The target is the DUF3168 domain-containing protein from the Brucella/Ochrobactrum group.

Target sequence: MASLSNSLQVAVYNRLLAFTPLTDIVGSGVYDMSTLEAAYPYVTLGDEYNFQDDVTCKKSYRVYFQVDGWSDHRGYKEVKEIAQAVNDALHEYPLDVAGYRLISLSRIKTEYIRQPDGILSHSVSDFLAYIEAL

Starting binder sequence: NKEVVKETKEIMEELTSENIKAYFRKAYADPDYEKQVKEATKIRSKMKRLVKELQAMGNNDLGEQIMFTLMKFSSEFSSYPHAKARQ

Co-folded model of the target and the binder:
Amino acid sequence: MASLSNSLQVAVYNRLLAFTPLTDIVGSGVYDMSTLEAAYPYVTLGDEYNFQDDVTCKKSYRVYFQVDGWSDHRGYKEVKEIAQAVNDALHEYPLDVAGYRLISLSRIKTEYIRQPDGILSHSVSDFLAYIEAL
Amino acid sequence: NKEVVKETKEIMEELTSENIKAYFRKAYADPDYEKQVKEATKIRSKMKRLVKELQAMGNNDLGEQIMFTLMKFSSEFSSYPHAKARQ
């Protein structure tokens, strides 16, 4: 039986790679958090934090996760386009999380991080998934 | 336990969004890259430990609060190696 973390990550990964507005920008460049050697532009799946919430008799979870966009294009245009595509792919999308039922998926916020020299552009989009065990 | 809660509140008070940005601005100016990575990694690891301990105590409210601090810190930290590699 796949863990919630693994099933959610696979679902997010597959959705991002299936979303043409994103892949038009990054190609196949959607990676887990283990790569710093990928060619720009690309997306990484960031940290994930799971809080179990058994308010009812069912096991339910609040899962927070981050999706990062990376660009070396001058200015914010490309990384903003990446972040918008990620949001459009995921916000309120009914992911098929194997072994679980997705109740809702929402973008909490997107932030942009820029170094003083303006070379690297980095977006961070935070998401919250409400999930129940089947 | 009271010690975990106190430590959590103290680190959250120190690591406001503005203080995190200032922290990495200073780190970018420091030529000792490996030292800065090591120091930031220790801070991040401390917060990860506190999230786990708060979850084990059933204090999910505070655990979520420090998780947001950890997420912000981690976001700034992840950008740091990329920026240094390009300088």

All structures and binding effects described here come from computation, and none has been measured.

## Mutant 1: E76Y

Glu76, in the binder's fourth helix, rests against the target's Ile113. Replacing it with tyrosine brings a predicted gain, and this becomes the running best. Tyr76 keeps the Ile113 contact and adds a hydrogen bond to the target's Glu111. The ring may suit that partly greasy strand surface, though shifts elsewhere, including a new bond from binder Ser79 to target His122, could also contribute.

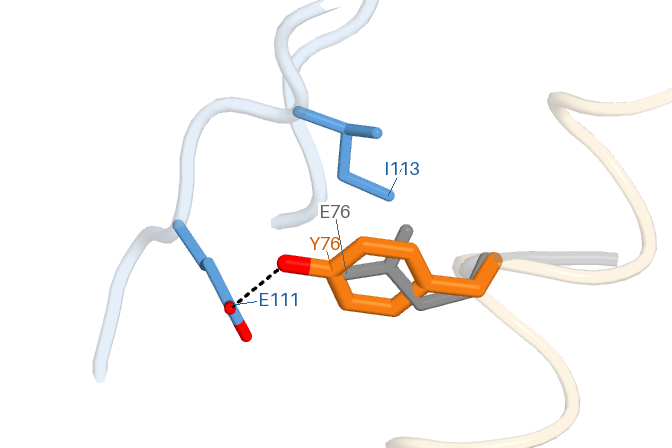
E76Y with target Glu111 and Ile113; in close-ups the old side chain is gray, the new one orange and the target's residues blue. Here and below, any dashes link polar atoms that lie close in one sampled model; some don't hold up in repeat predictions, and the text doesn't count them.

## Mutant 2: K21A

Lys21 sits in binder helix 2 and has no lasting contact with the target. The mutant shows a predicted loss and is dropped. Ala21 makes no contact either. Binder Tyr28 loses its hydrogen bond to target Gln115, but the contacts offer no clear explanation.

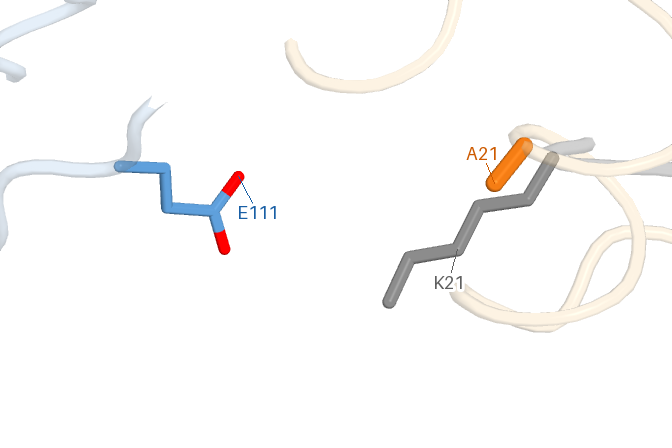
K21A with target Glu111.

## Mutant 3: M67Q

Met67, in helix 4, lies against the target's aromatic patch of Tyr49, Phe51 and Tyr64. Glutamine here gives a predicted loss, so methionine stays. Gln67 reaches Tyr49 and Phe51 but not Tyr64, and a polar amide is probably a poorer match for these rings than a flexible, nonpolar chain.

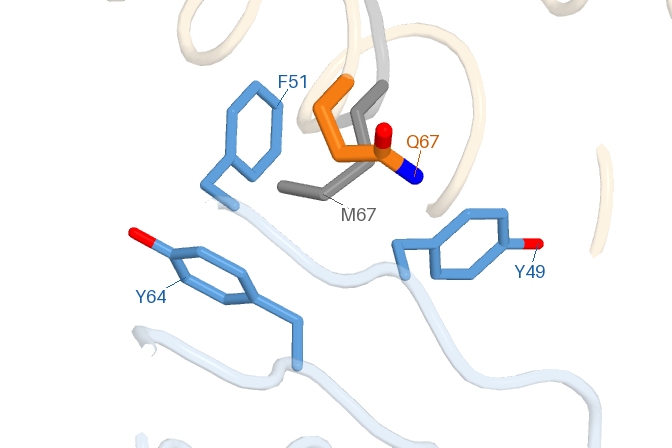
M67Q with target Tyr49, Phe51 and Tyr64.

## Mutant 4: M67I and Y76V

Met67 covers that aromatic patch, while Tyr76 meets the target's Glu111 and Ile113. The pair is set aside after a predicted loss. Ile67 still touches the same rings, but Val76 only grazes Ile113. Both replacements are shorter and beta-branched, which may suit the helix and its packing less well, and either could be responsible.

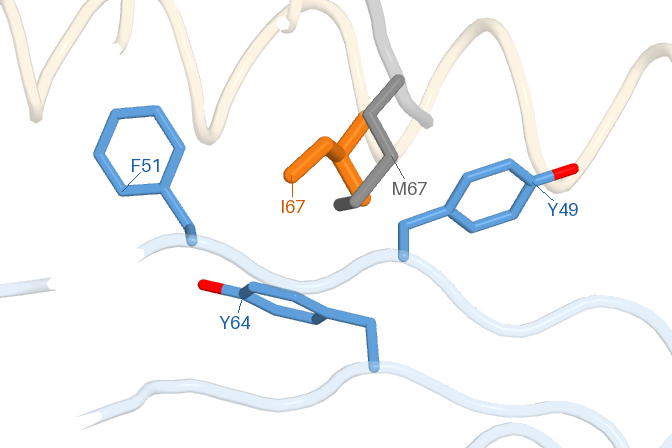
M67I with target Tyr49, Phe51 and Tyr64.

## Mutant 5: R25Y and F68W

Arg25 in helix 2 has no stable partner on the target, and Phe68 in helix 4 leans on target Tyr64. Predicted binding is about unchanged, and neither mutation is kept. Tyr25 hydrogen-bonds to the target's Arg114 backbone and touches Pro116, while Trp68 extends beyond Tyr64 to Ile108, Lys109 and Asp126. A wider footprint does not necessarily make a better design.

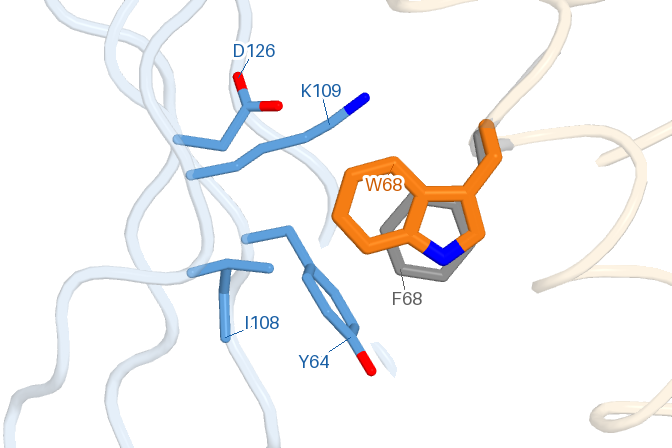
F68W with target Tyr64, Ile108, Lys109 and Asp126.

## Mutant 6: S75G and Y76E

In helix 4, Ser75 hydrogen-bonds to target Gln66 and touches Val124, and Tyr76 engages Glu111 and Ile113. The prediction hardly moves, so the running best stands. Gly75 only brushes the target and Glu76 retains just Ile113. Why giving up these hydrogen bonds costs so little is unclear.

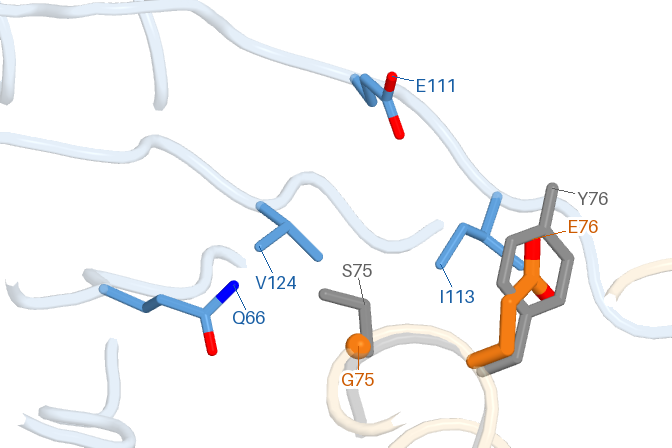
S75G and Y76E with target Gln66, Glu111, Ile113 and Val124.

## Mutant 7: H82W

His82, near the end of helix 4, touches the target in the starting design but has no settled contact in the running best. Tryptophan makes no real predicted difference and is not adopted. Trp82 also finds no partner, which may be why the swap matters little.

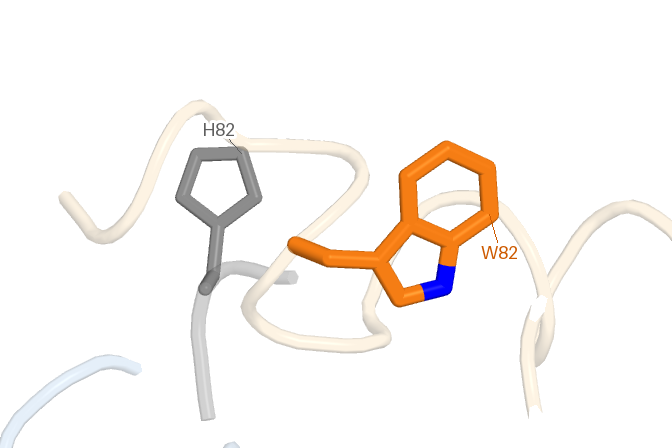
H82W, with the old binder laid onto the new pose and no target residue close enough to draw.

## Mutant 8: Y76Q and H82K

Tyr76 contacts the target's Glu111 and Ile113, while His82 remains unengaged. Together these mutations produce a predicted loss and are discarded. Gln76 holds Ile113 without the Glu111 bond, and Lys82 gains no foothold. Mutant 6 also lacks that bond at no net cost, so its absence is an unconvincing explanation.

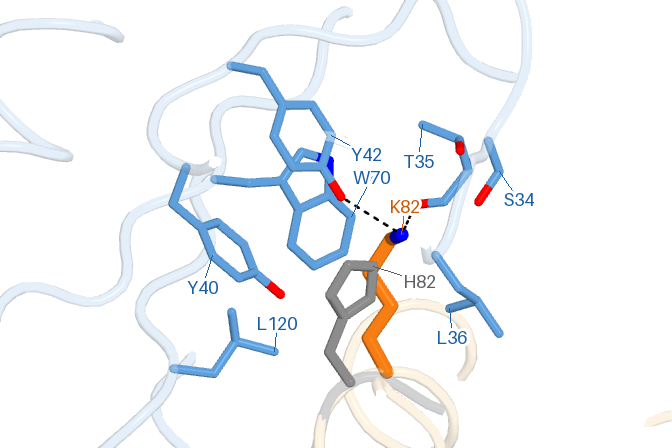
H82K with target Ser34, Thr35, Leu36, Tyr40, Tyr42, Trp70 and Leu120.

## Mutant 9: S78D

Ser78, in helix 4, only skims the target's Trp70 and His122. With aspartate there is a predicted gain, making this the new running best. Asp78 sits against Trp70, and binder His82 now meets target Leu120, so the end of the helix may be better seated. That could offset the unfavorable approach of Asp78 to the target's similarly charged Asp68.

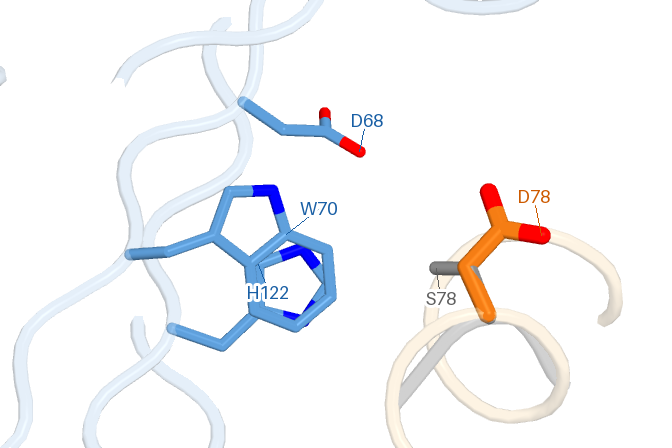
S78D with target Asp68, Trp70 and His122.

## Mutant 10: S79V

Next along the helix, Ser79 hydrogen-bonds to target Gln115 and touches His122. A predicted loss follows, and serine is retained. Val79 contacts both residues but cannot make the side-chain hydrogen bond, and binder His82 loses target Leu36. The site may prefer something small and polar.

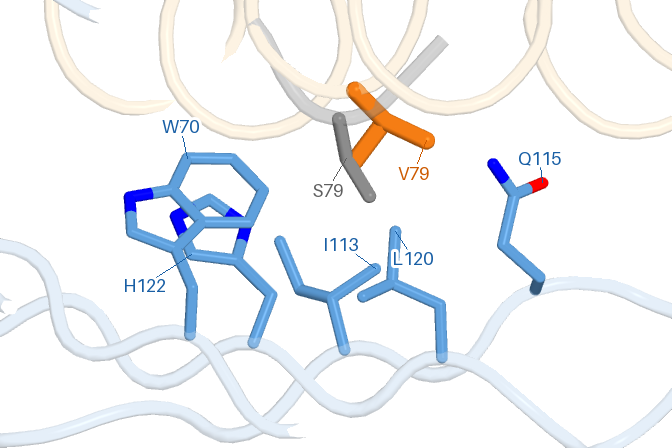
S79V with target Trp70, Ile113, Gln115, Leu120 and His122.

## Mutant 11: Y28N and V51L

Tyr28 in helix 2 now rests on target Pro116, and Val51 in helix 3 just reaches target Phe51. The result is a predicted gain, and both mutations enter the running best. Asn28 has no persistent target contact, whereas Leu51 lies against Tyr49 and Phe51. Fuller coverage of the aromatic patch is a plausible reason, but neither mutation is tested alone.

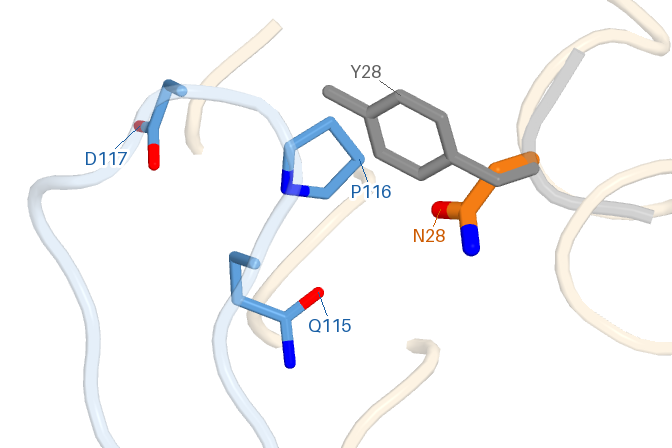
Y28N with target Gln115, Pro116 and Asp117.

## Mutant 12: Y76W

By now Tyr76 contacts only the target's Ile113. Tryptophan leaves predicted binding essentially level, so tyrosine stays. Trp76 touches the same residue, and its larger ring apparently finds nothing more to use.

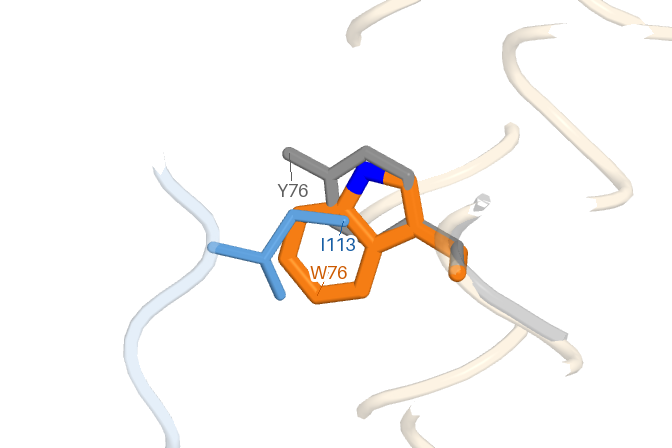
Y76W with target Ile113.

## Mutant 13: E64Q

Glu64, in helix 4, forms a salt bridge with target Arg62, hydrogen-bonds to Tyr64 and lies against Phe51 and Tyr64. This mutant is predicted to bind about as well and is not taken forward. Gln64 loses Phe51 but hydrogen-bonds to both Arg62 and Tyr64, suggesting that a neutral polar group can stand in for the charge.

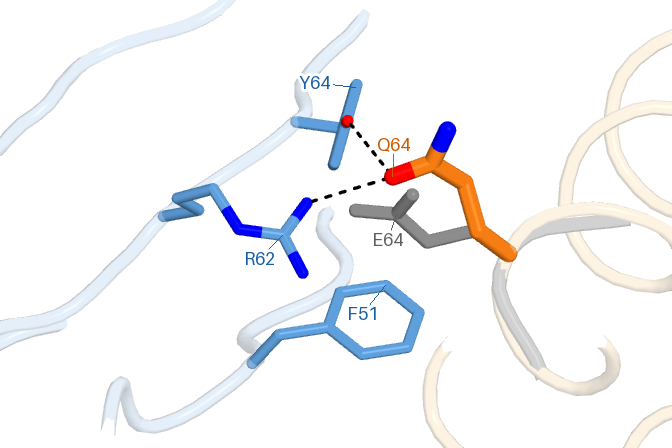
E64Q with target Phe51, Arg62 and Tyr64.

## Mutant 14: S79W and H82V

Ser79 currently touches target Trp70 and His122. His82 is now nestled among the target's Leu36, Tyr40, Trp70 and Leu120, with hydrogen bonds to Ser34 and Tyr40. The predicted loss is large, and the pair is rejected. Trp79 contacts Trp70, Gln115 and Leu120, while Val82 keeps none of histidine's partners. Crowding at 79, the vacated site at 82, or both could be the cause.

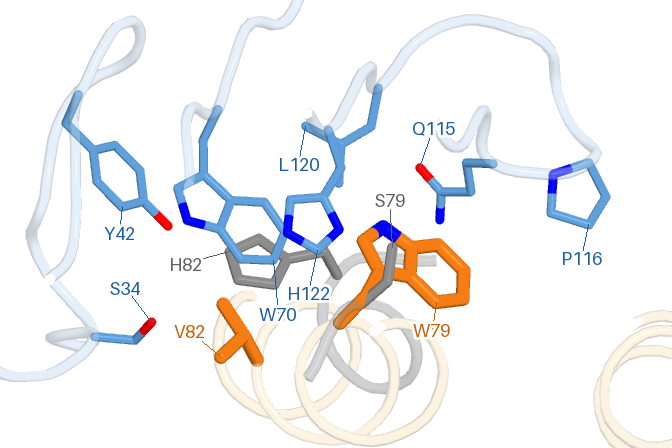
S79W and H82V with target Ser34, Tyr42, Trp70, Gln115, Pro116, Leu120 and His122.

## Mutant 15: F68S and H82F

Phe68 touches target Tyr64, and His82 occupies its site by target Tyr40 and Trp70. Changing both yields a predicted loss, leaving the running best as it is. Neither new residue holds on to the target, and binder Asp78 slips off Trp70. Serine is probably too short to reach Tyr64, and phenylalanine lacks histidine's hydrogen-bonding nitrogens, but their effects cannot be separated.

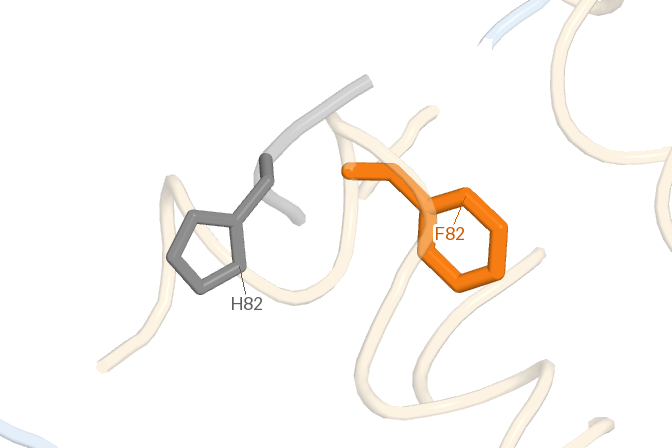
H82F, with the old binder laid onto the new pose and no target residue near enough to show.

## Mutant 16: Y76E

This mutation swaps Tyr76, which rests on target Ile113, back to the starting glutamate. The predicted effect is negligible, and Tyr76 is kept. Glu76 still touches Ile113. The advantage seen in mutant 1 seems to depend on the surrounding design, perhaps because tyrosine no longer bonds to target Glu111.

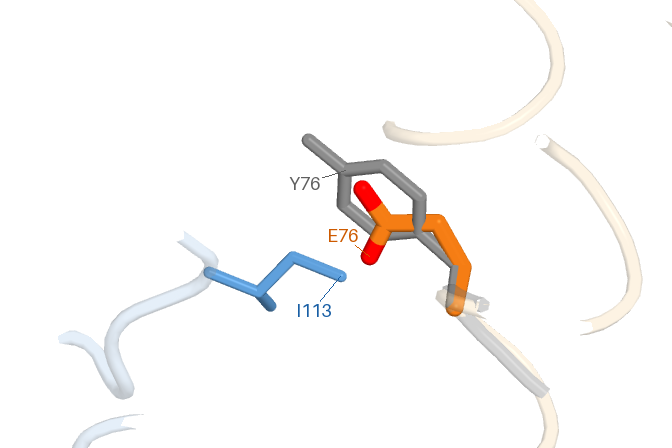
Y76E with target Ile113.

## Mutant 17: D78F

Asp78 lies against target Trp70 and close to the negative charge of Asp68. Phenylalanine causes a large predicted loss and goes no further. Phe78 makes no lasting contact, and binder His82 loses Leu120 along with its hydrogen bonds to Ser34 and Tyr40. The ring removes the charge repulsion but is probably too bulky for the helix end to sit as before.

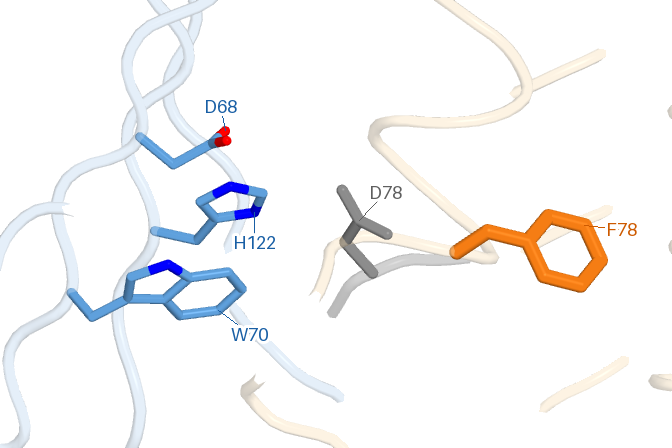
D78F with target Asp68, Trp70 and His122.

## Mutant 18: R86Q

Arg86, at the tip of helix 4, forms a salt bridge with target Asp117 and touches Ile119 and Leu120. Neither a gain nor a loss is predicted, so arginine remains. Gln86 hydrogen-bonds to the backbone of Ile119 and Leu120, which may make up for the missing salt bridge.

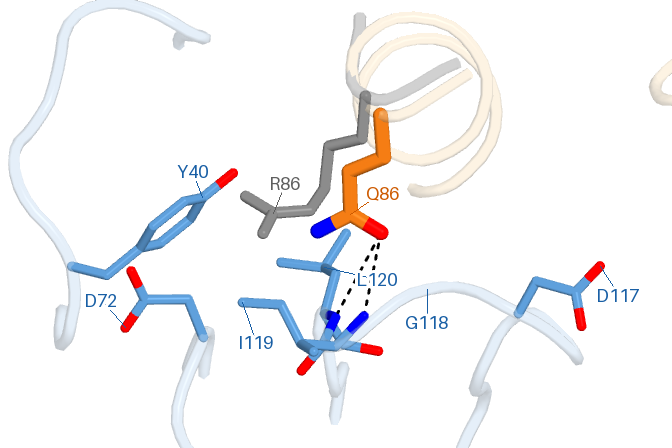
R86Q with target Tyr40, Asp72, Asp117, Gly118, Ile119 and Leu120.

## Mutant 19: K48Q

Lys48, in helix 3, has only a glancing contact with target Asp47. Predicted binding stays much the same, and the mutation is left out. Gln48 does not engage the target, and there was probably little interaction to lose.

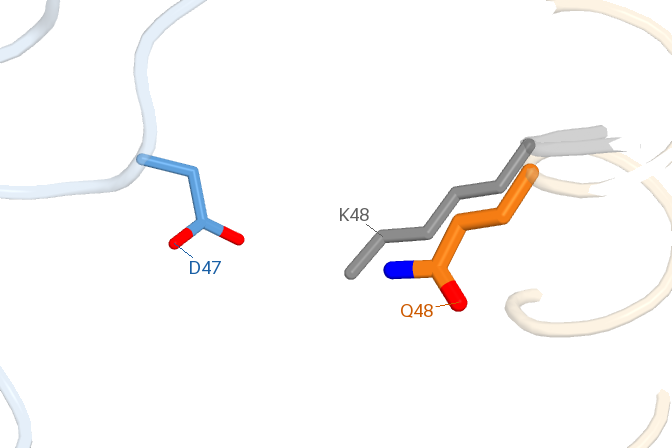
K48Q with target Asp47.

## The overall best design

The best design is mutant 11, which carries Y28N, V51L, E76Y and S78D. It shows a large predicted gain over the start, and its interface is modelled with confidence.

Final binder sequence: NKEVVKETKEIMEELTSENIKAYFRKANADPDYEKQVKEATKIRSKMKRLLKELQAMGNNDLGEQIMFTLMKFSSYFDSYPHAKARQ

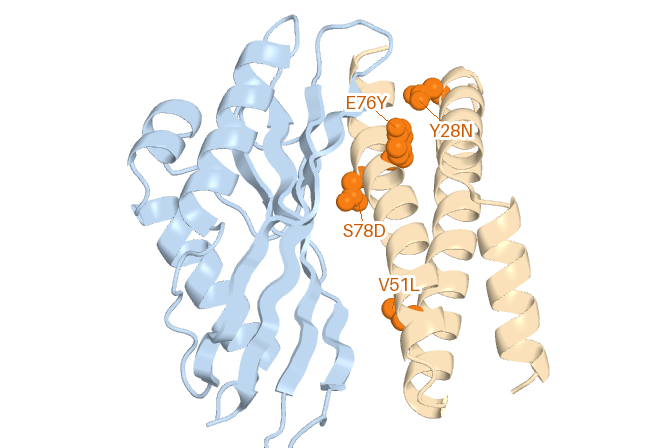
The final complex, with the target pale blue, the binder pale orange and the side chains that differ from the start as orange spheres.

## What this target wants from a binder

The predictions favor a long helix laid across the target's strands, with nonpolar side chains over Tyr49, Phe51 and Tyr64. Binder Met67 is central there, joined by Leu51, Phe68, Leu70 and Met71, although the last two are never varied. Glutamine at 67 is best avoided.

Near the target's Trp70, the predictions favor compact polar residues, with aspartate at binder position 78 and serine at 79. Avoid phenylalanine at 78 and valine at 79. Once seated, His82 supplies both ring packing and hydrogen bonds to the target's Ser34 and Tyr40, and mutants replacing it at that stage show predicted losses, though each carries another mutation.

Other binder positions look more forgiving. Tyrosine, tryptophan or glutamate at 76 can cover target Ile113, and glutamine can replace the charged residues at 64 and 86. Extra bulk and extra contacts bring no reliable predicted gain, and the largest predicted losses come in mutants that put a big ring at 78 or 79 and disrupt the contacts at 82.